# Mutating a nanobody against an archaeal winged helix-turn-helix protein

The surface covered by this nanobody consisted of a short strand near the target's C-terminus, together with neighboring helices and loops, and it mixed nonpolar and charged side chains. The target was a winged helix-turn-helix domain-containing protein from Archaea.

Target sequence: MCEERKNNIGCCEEPPTENIKKLRKIAKALHCKKRWEIIGIIGTGTATTSQIKNQLQKQQEITQSSLYYHLSQLKKSGIIEVQNYKEKGQGAPEKNWKLTTQKIEIDLLKQNKKNKEKTK

Starting nanobody: EVQLVESGGGVVQPGGSLRLSCAASGFTFSDSYMYWYRQAAGIERELIASINRRGSTDYVDSVKGRFTISRDNSENTMYLQMNSLRAEDTGLYYCASQEGGLVVLPNANPEYWGQGTLVTVSS

The predicted pose of the binder on its target:
Amino acid sequence: MCEERKNNIGCCEEPPTENIKKLRKIAKALHCKKRWEIIGIIGTGTATTSQIKNQLQKQQEITQSSLYYHLSQLKKSGIIEVQNYKEKGQGAPEKNWKLTTQKIEIDLLKQNKKNKEKTK
Amino acid sequence: EVQLVESGGGVVQPGGSLRLSCAASGFTFSDSYMYWYRQAAGIERELIASINRRGSTDYVDSVKGRFTISRDNSENTMYLQMNSLRAEDTGLYYCASQEGGLVVLPNANPEYWGQGTLVTVSS
Repeated sequence: MCEERKNNIGCCEEPPTENIKKLRKIAKALHCKKRWEIIGIIGTGTATTSQIKNQLQKQQEITQSSLYYHLSQLKKSGIIEVQNYKEKGQGAPEKNWKLTTQKIEIDLLKQNKKNKEKTK
Repeated sequence: EVQLVESGGGVVQPGGSLRLSCAASGFTFSDSYMYWYRQAAGIERELIASINRRGSTDYVDSVKGRFTISRDNSENTMYLQMNSLRAEDTGLYYCASQEGGLVVLPNANPEYWGQGTLVTVSS
């Protein structure tokens, strides 16, 4: 039940709106220490997948599949994107990542669709 | 349908000025985040200026102090005042928008695009 929320963080009776789904996706992506480290490594510039892996491994081993999972979560949330592909010497080009934005804005007083004018 | 229509492009000498306009319809303009992008021949379009729903602006370094983005919510129109134009400013200028709402990632992949207006700075 929603009123006893120890095992249920949100209201369970309402289907999520598109804005709530977007907020949840972003919150999930940012609820991970490793993904905050990746954000910091990319910073205001760019970082290739190899550069990100090398920086993360200075603290703790990370598998390639674990790194790809983290990057996928950040990309799906809209926080990072591929800027271009970089030469990797004799290997195939690799993705060069950037932040799409340096901040996320949440309008606590904004209700979705309150001033819907027209779609056409 | 959402429409973004740019105007004000043209040919200008180096050091000259132009003012671009973007007329918007089909969405709540006052809640939108608005952007100017430009694309020089043979390269990817780049974000050059943005203005959020509260009027806060941001610019890339190459245009700071020369370009001013503004918006008029009563006319559903965004502007770009371009001063001290240089040959490197030549390109196709696009208006782009991102609807607001509860959560916004500013500067990320705008949802709607205009067709562009051409600016040529020639000596």

All structures here were computed, and every binding outcome is a prediction drawn from those models, not a measurement. Residues are numbered sequentially along each chain, not by an antibody scheme. Each step modified the current lead, meaning the best design up to that point.

## 1. L to H at position 102

When L to H at position 102 was introduced into the starting design, predicted binding weakened. In the binder's CDR3, L102 had rested against target N19 and I106 and shared a backbone hydrogen bond with target D107. The variant could not be placed reliably, perhaps because the more polar histidine ring suited this partly nonpolar spot poorly.

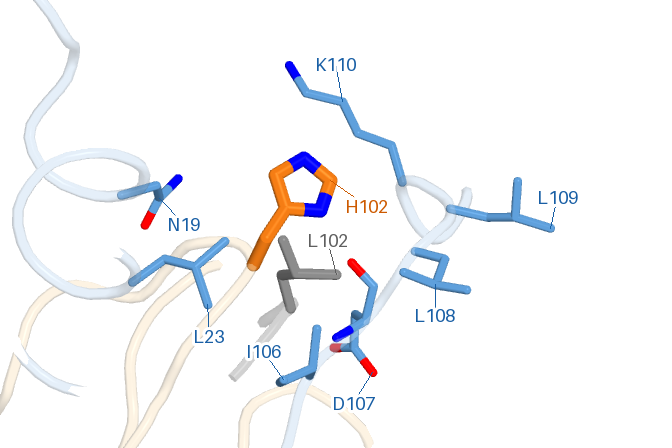
L to H at position 102, with the old side chain gray, the new one orange, and target residues including N19, I106 and D107 blue. The close-ups each come from a single predicted structure, whose polar contacts are dashed; the description keeps to bonds found in a majority of the models.

## 2. V to H at position 104

The predicted outcome for V to H at position 104, compared with the current lead, was a loss. Binder V104 had paired backbone to backbone with target E105, whereas histidine gave no dependable pose. Beta-branched residues such as valine favor an extended backbone, which may have supported that pairing.

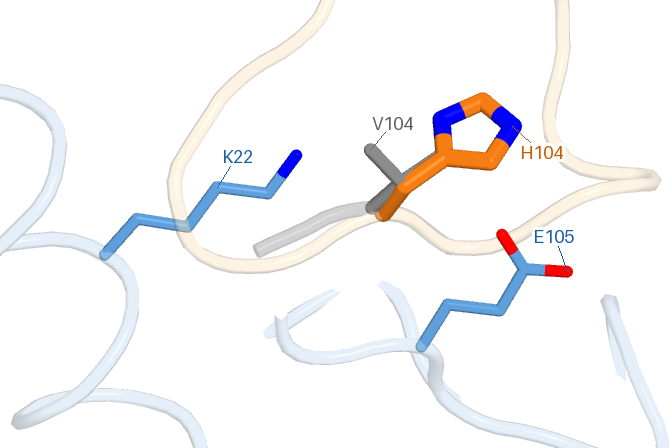
V to H at position 104, with target K22 and E105.

## 3. L to K at position 102

Carrying L to K at position 102, the binder formed a weaker modeled interaction than the current lead. Its placement was uncertain, so any replacement for leucine's contacts with target N19 and I106 was unknown. Together with histidine, lysine suggested that this position preferred a nonpolar side chain.

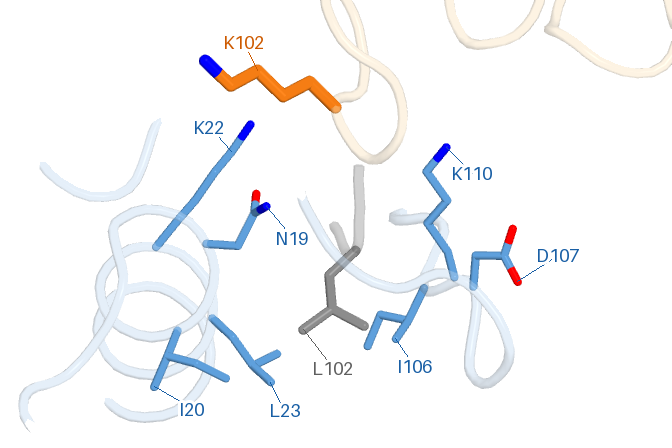
L to K at position 102, overlaid on the earlier pose, with target N19, L23 and I106.

## 4. G to T at position 101 and A to N at position 108

For G to T at position 101 with A to N at position 108, the computed result was a loss relative to the current lead. Binder G101 had only grazed target N19, D107 and K110, while binder A108 lay against target T100. No trustworthy complex emerged. Either larger residue might have crowded the loop, but their effects could not be separated.

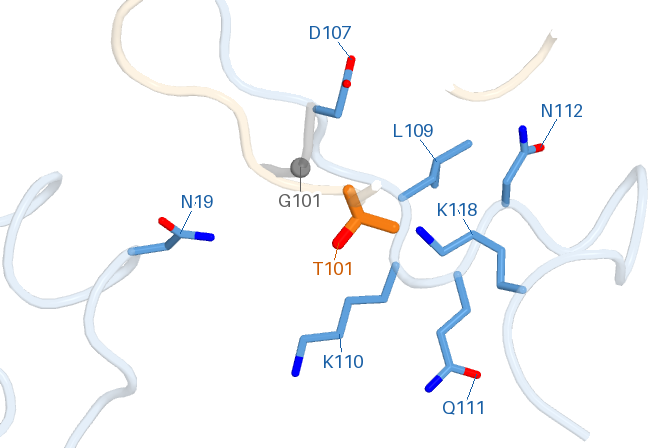
G to T at position 101, with target N19, D107 and K110.

## 5. L to Q at position 105

L to Q at position 105 made what was predicted to be a poorer binder than the current lead. Binder L105 had nestled among target I26, G78, T101 and I104. The variant had no convincing pose, plausibly because burying an amide beside those isoleucines was costly.

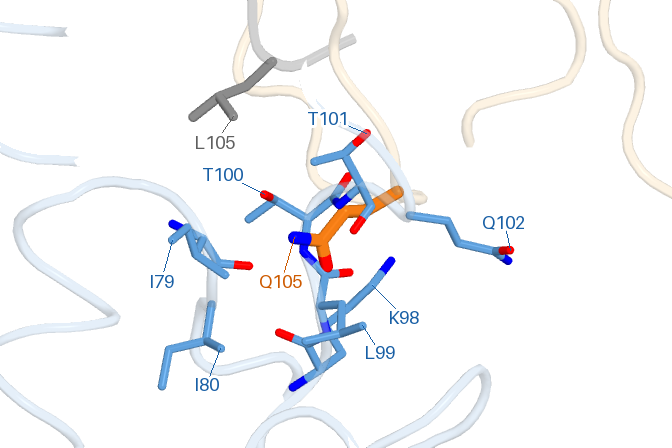
L to Q at position 105, overlaid on the earlier pose, with target I79, T100 and T101.

## 6. L to T at position 105 and N to R at position 109

With L to T at position 105 and N to R at position 109, expected affinity declined from the current lead. Binder N109 had merely brushed target E81, while binder L105 occupied the pocket by target I26 and I104. The new contacts were unresolved. Shorter, polar threonine may have underfilled the pocket, though arginine could also have contributed.

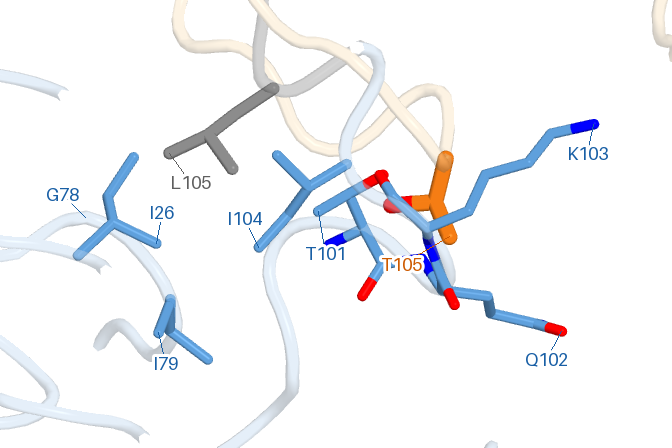
L to T at position 105, overlaid on the earlier pose, with target I26, G78 and I104.

## 7. V to T at position 104

When V to T at position 104 entered the current lead, still the starting design, predicted binding improved. The backbone hydrogen bond to target E105 persisted, so the contacts did not explain the gain. Threonine kept valine's branching while adding a hydroxyl, which possibly suited the charged surroundings. The mutation was carried forward.

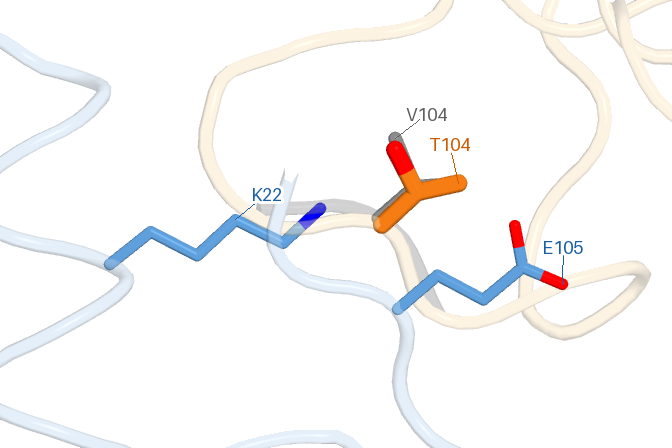
V to T at position 104, with target K22 and E105.

## 8. P to V at position 106

The predicted outcome for P to V at position 106, against the current lead, was a large gain. Proline had made a backbone hydrogen bond to target T101 and leaned on target E105. Valine kept both contacts and added packing and a backbone-to-backbone hydrogen bond with target K103. Elsewhere, binder R54 gained a salt bridge to target D107.

Proline lacks a backbone NH, so valine probably let CDR3 pair further along the target strand. This variant became the current lead.

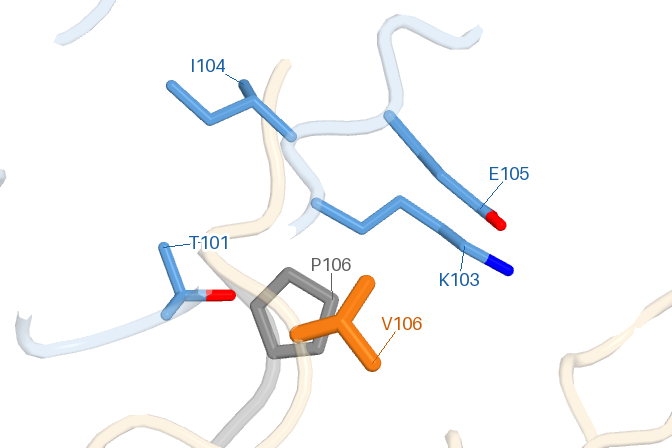
P to V at position 106, with target T101, K103 and E105.

## 9. N to Q at position 52 and L to V at position 105

Carrying N to Q at position 52 and L to V at position 105, the binder formed a far weaker modeled interaction than the current lead. Binder N52 in CDR2 had hydrogen-bonded to target E105, and binder L105 had reached target I26 and I104. The variant could not be positioned with confidence. Both mutations preserved chemistry but altered length, suggesting that reach mattered at one or both sites.

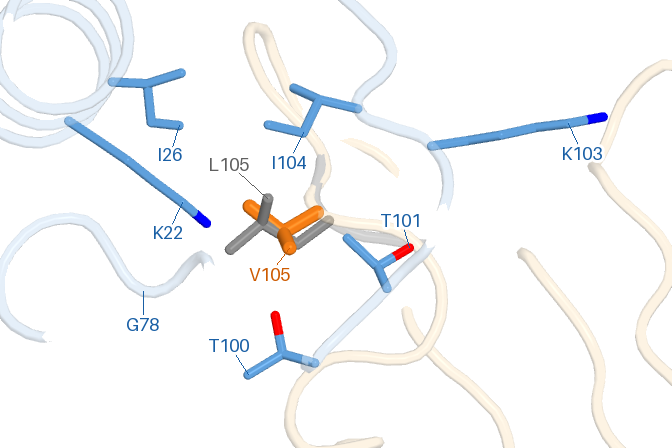
L to V at position 105, with target I26, G78, T101 and I104.

## 10. S to Y at position 32 and R to G at position 53

For S to Y at position 32 with R to G at position 53, the computed result was a gain over the current lead. Binder position 32 had no lasting target contact before or after. Binder R53 had packed against target D107 and formed a salt bridge with it, but also sat near the positive target K110. Glycine made no consistent contact.

Relief of repulsion may have outweighed the lost bridge, although neither mutation was tested alone. Both were kept.

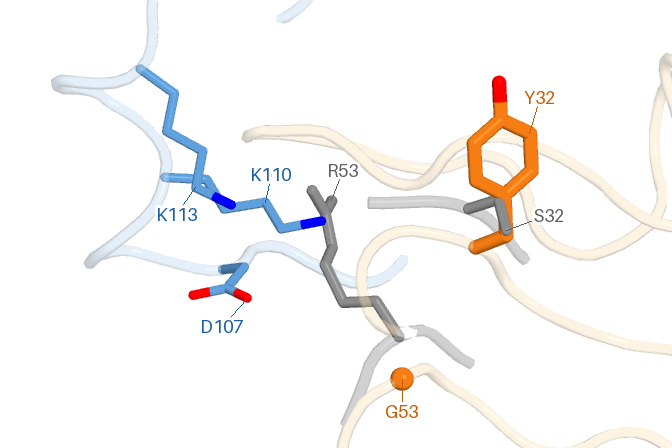
R to G at position 53 and S to Y at position 32, with target D107, K110 and K113.

## 11. V to D at position 106

V to D at position 106 was predicted to give a far poorer binder than the current lead. Valine had lain against target K103 and E105, whereas aspartate yielded no reliable arrangement. Aspartate also has a backbone NH, so its low strand propensity or repulsion from target E105 seemed the likelier cause.

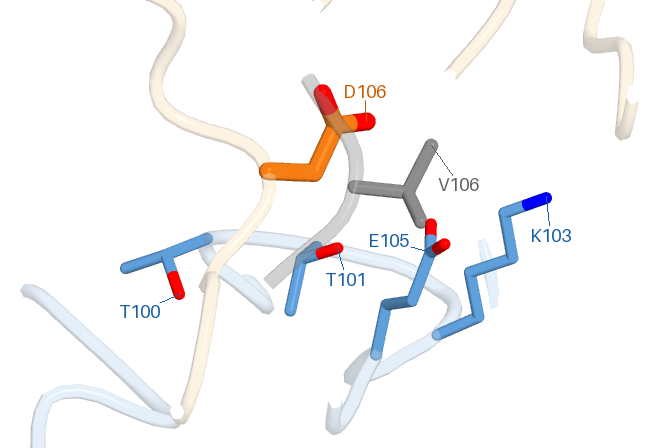
V to D at position 106, with target T101, K103 and E105.

## 12. T to Y at position 104

With T to Y at position 104, expected affinity fell steeply from the current lead. Threonine had paired with the backbone of target E105, but the variant's binding mode was unclear. As with histidine, a bulky ring appeared less suitable here than a small, beta-branched side chain.

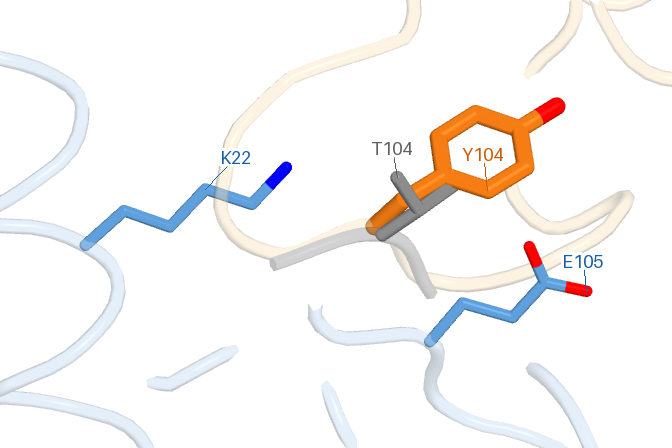
T to Y at position 104, with target K22 and E105.

## 13. R to K at position 54

When R to K at position 54 was introduced, predicted binding was essentially unchanged from the current lead. Both residues formed a salt bridge with target D107, suggesting that either positive group served. Arginine stayed.

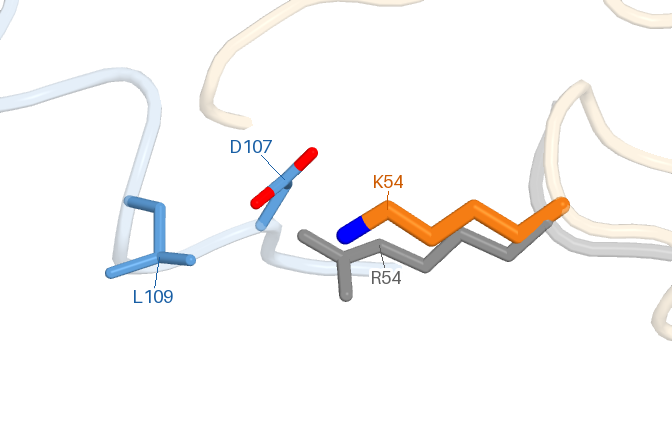
R to K at position 54, with target D107 and L109.

## 14. V to I at position 103

The computed outcome for V to I at position 103, against the current lead, was a wash. Valine had contacted target K22, L23, I26 and I106, and isoleucine also reached target I104. The patch was apparently covered well enough already, and valine was retained.

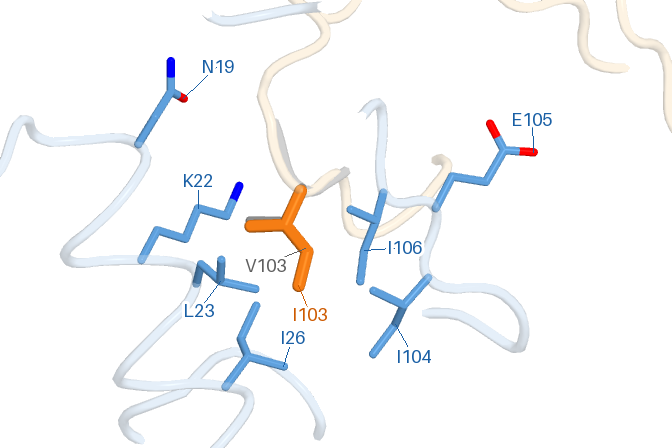
V to I at position 103, with target K22, L23, I26, I104 and I106.

## 15. T to W at position 28 and D to Y at position 31

Carrying T to W at position 28 and D to Y at position 31, the binder formed a weaker modeled interaction than the current lead. In CDR1, position 28 traded a glancing contact with target K116 for one with target E117. Binder D31 had made a backbone hydrogen bond to target K110 and a salt bridge with target K113, whereas tyrosine only rested against the latter. Losing those polar contacts was a plausible cause, though it was not isolated.

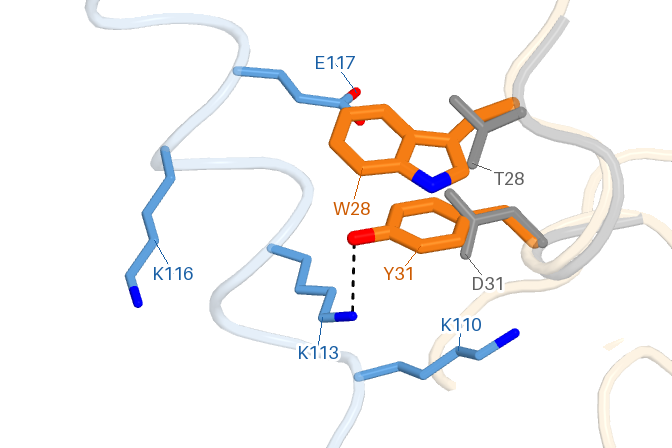
D to Y at position 31 and T to W at position 28, with target K110, K113, K116 and E117.

## 16. L to Q at position 105

For L to Q at position 105, now in the updated background, the predicted result was a loss relative to the current lead. This time the contacts were interpretable. Glutamine still met target I26, T101 and I104, added target K22, and hydrogen-bonded to the backbone of target G78. Meanwhile, binder V103 lost its packing against target I106. The new hydrogen bond apparently did not repay the disturbed nonpolar packing.

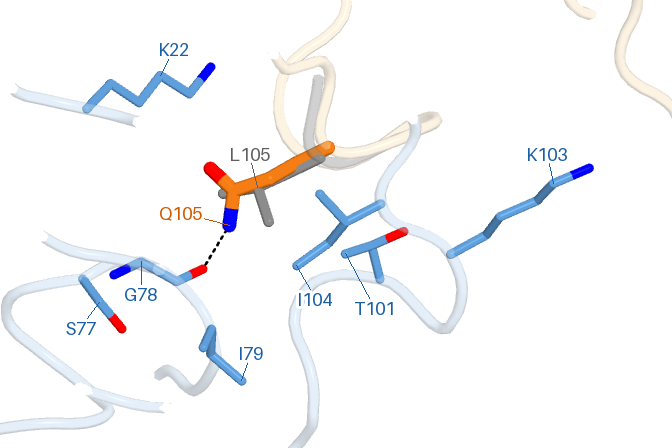
L to Q at position 105, with target K22, G78, T101 and I104.

## The best design and what the target favors

The best design came from step 10 and was predicted to bind far better than the start. It carried S to Y at position 32, R to G at position 53, V to T at position 104 and P to V at position 106.

Final sequence: EVQLVESGGGVVQPGGSLRLSCAASGFTFSDYYMYWYRQAAGIERELIASINGRGSTDYVDSVKGRFTISRDNSENTMYLQMNSLRAEDTGLYYCASQEGGLVTLVNANPEYWGQGTLVTVSS

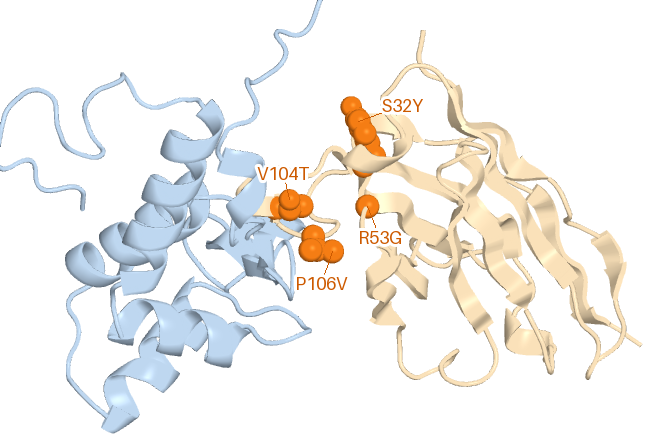
The whole final complex, with the target pale blue, the binder pale orange, and side chains differing from the start as orange spheres.

The predictions favored a CDR3 that paired its backbone with target K103, E105 and D107 while covering the adjacent nonpolar surface. On the binder, that meant leucine at 102 and 105, valine or isoleucine at 103, a small beta-branched residue at 104 (preferably threonine), and valine at 106.

Around that core, the favored design matched polar partners: binder D31 with target K113, binder Y33 and N52 with target E105, and binder D58 with target K103. Either arginine or lysine at binder position 54 served for target D107, and binder Y32 and G53 were favored as a pair.

The predictions argued against polar or charged replacements for the two CDR3 leucines, rings at binder position 104, and proline or aspartate at 106. More tentatively, since the evidence came from paired mutations, they also disfavored shortening binder L105 or removing the negative charge of binder D31.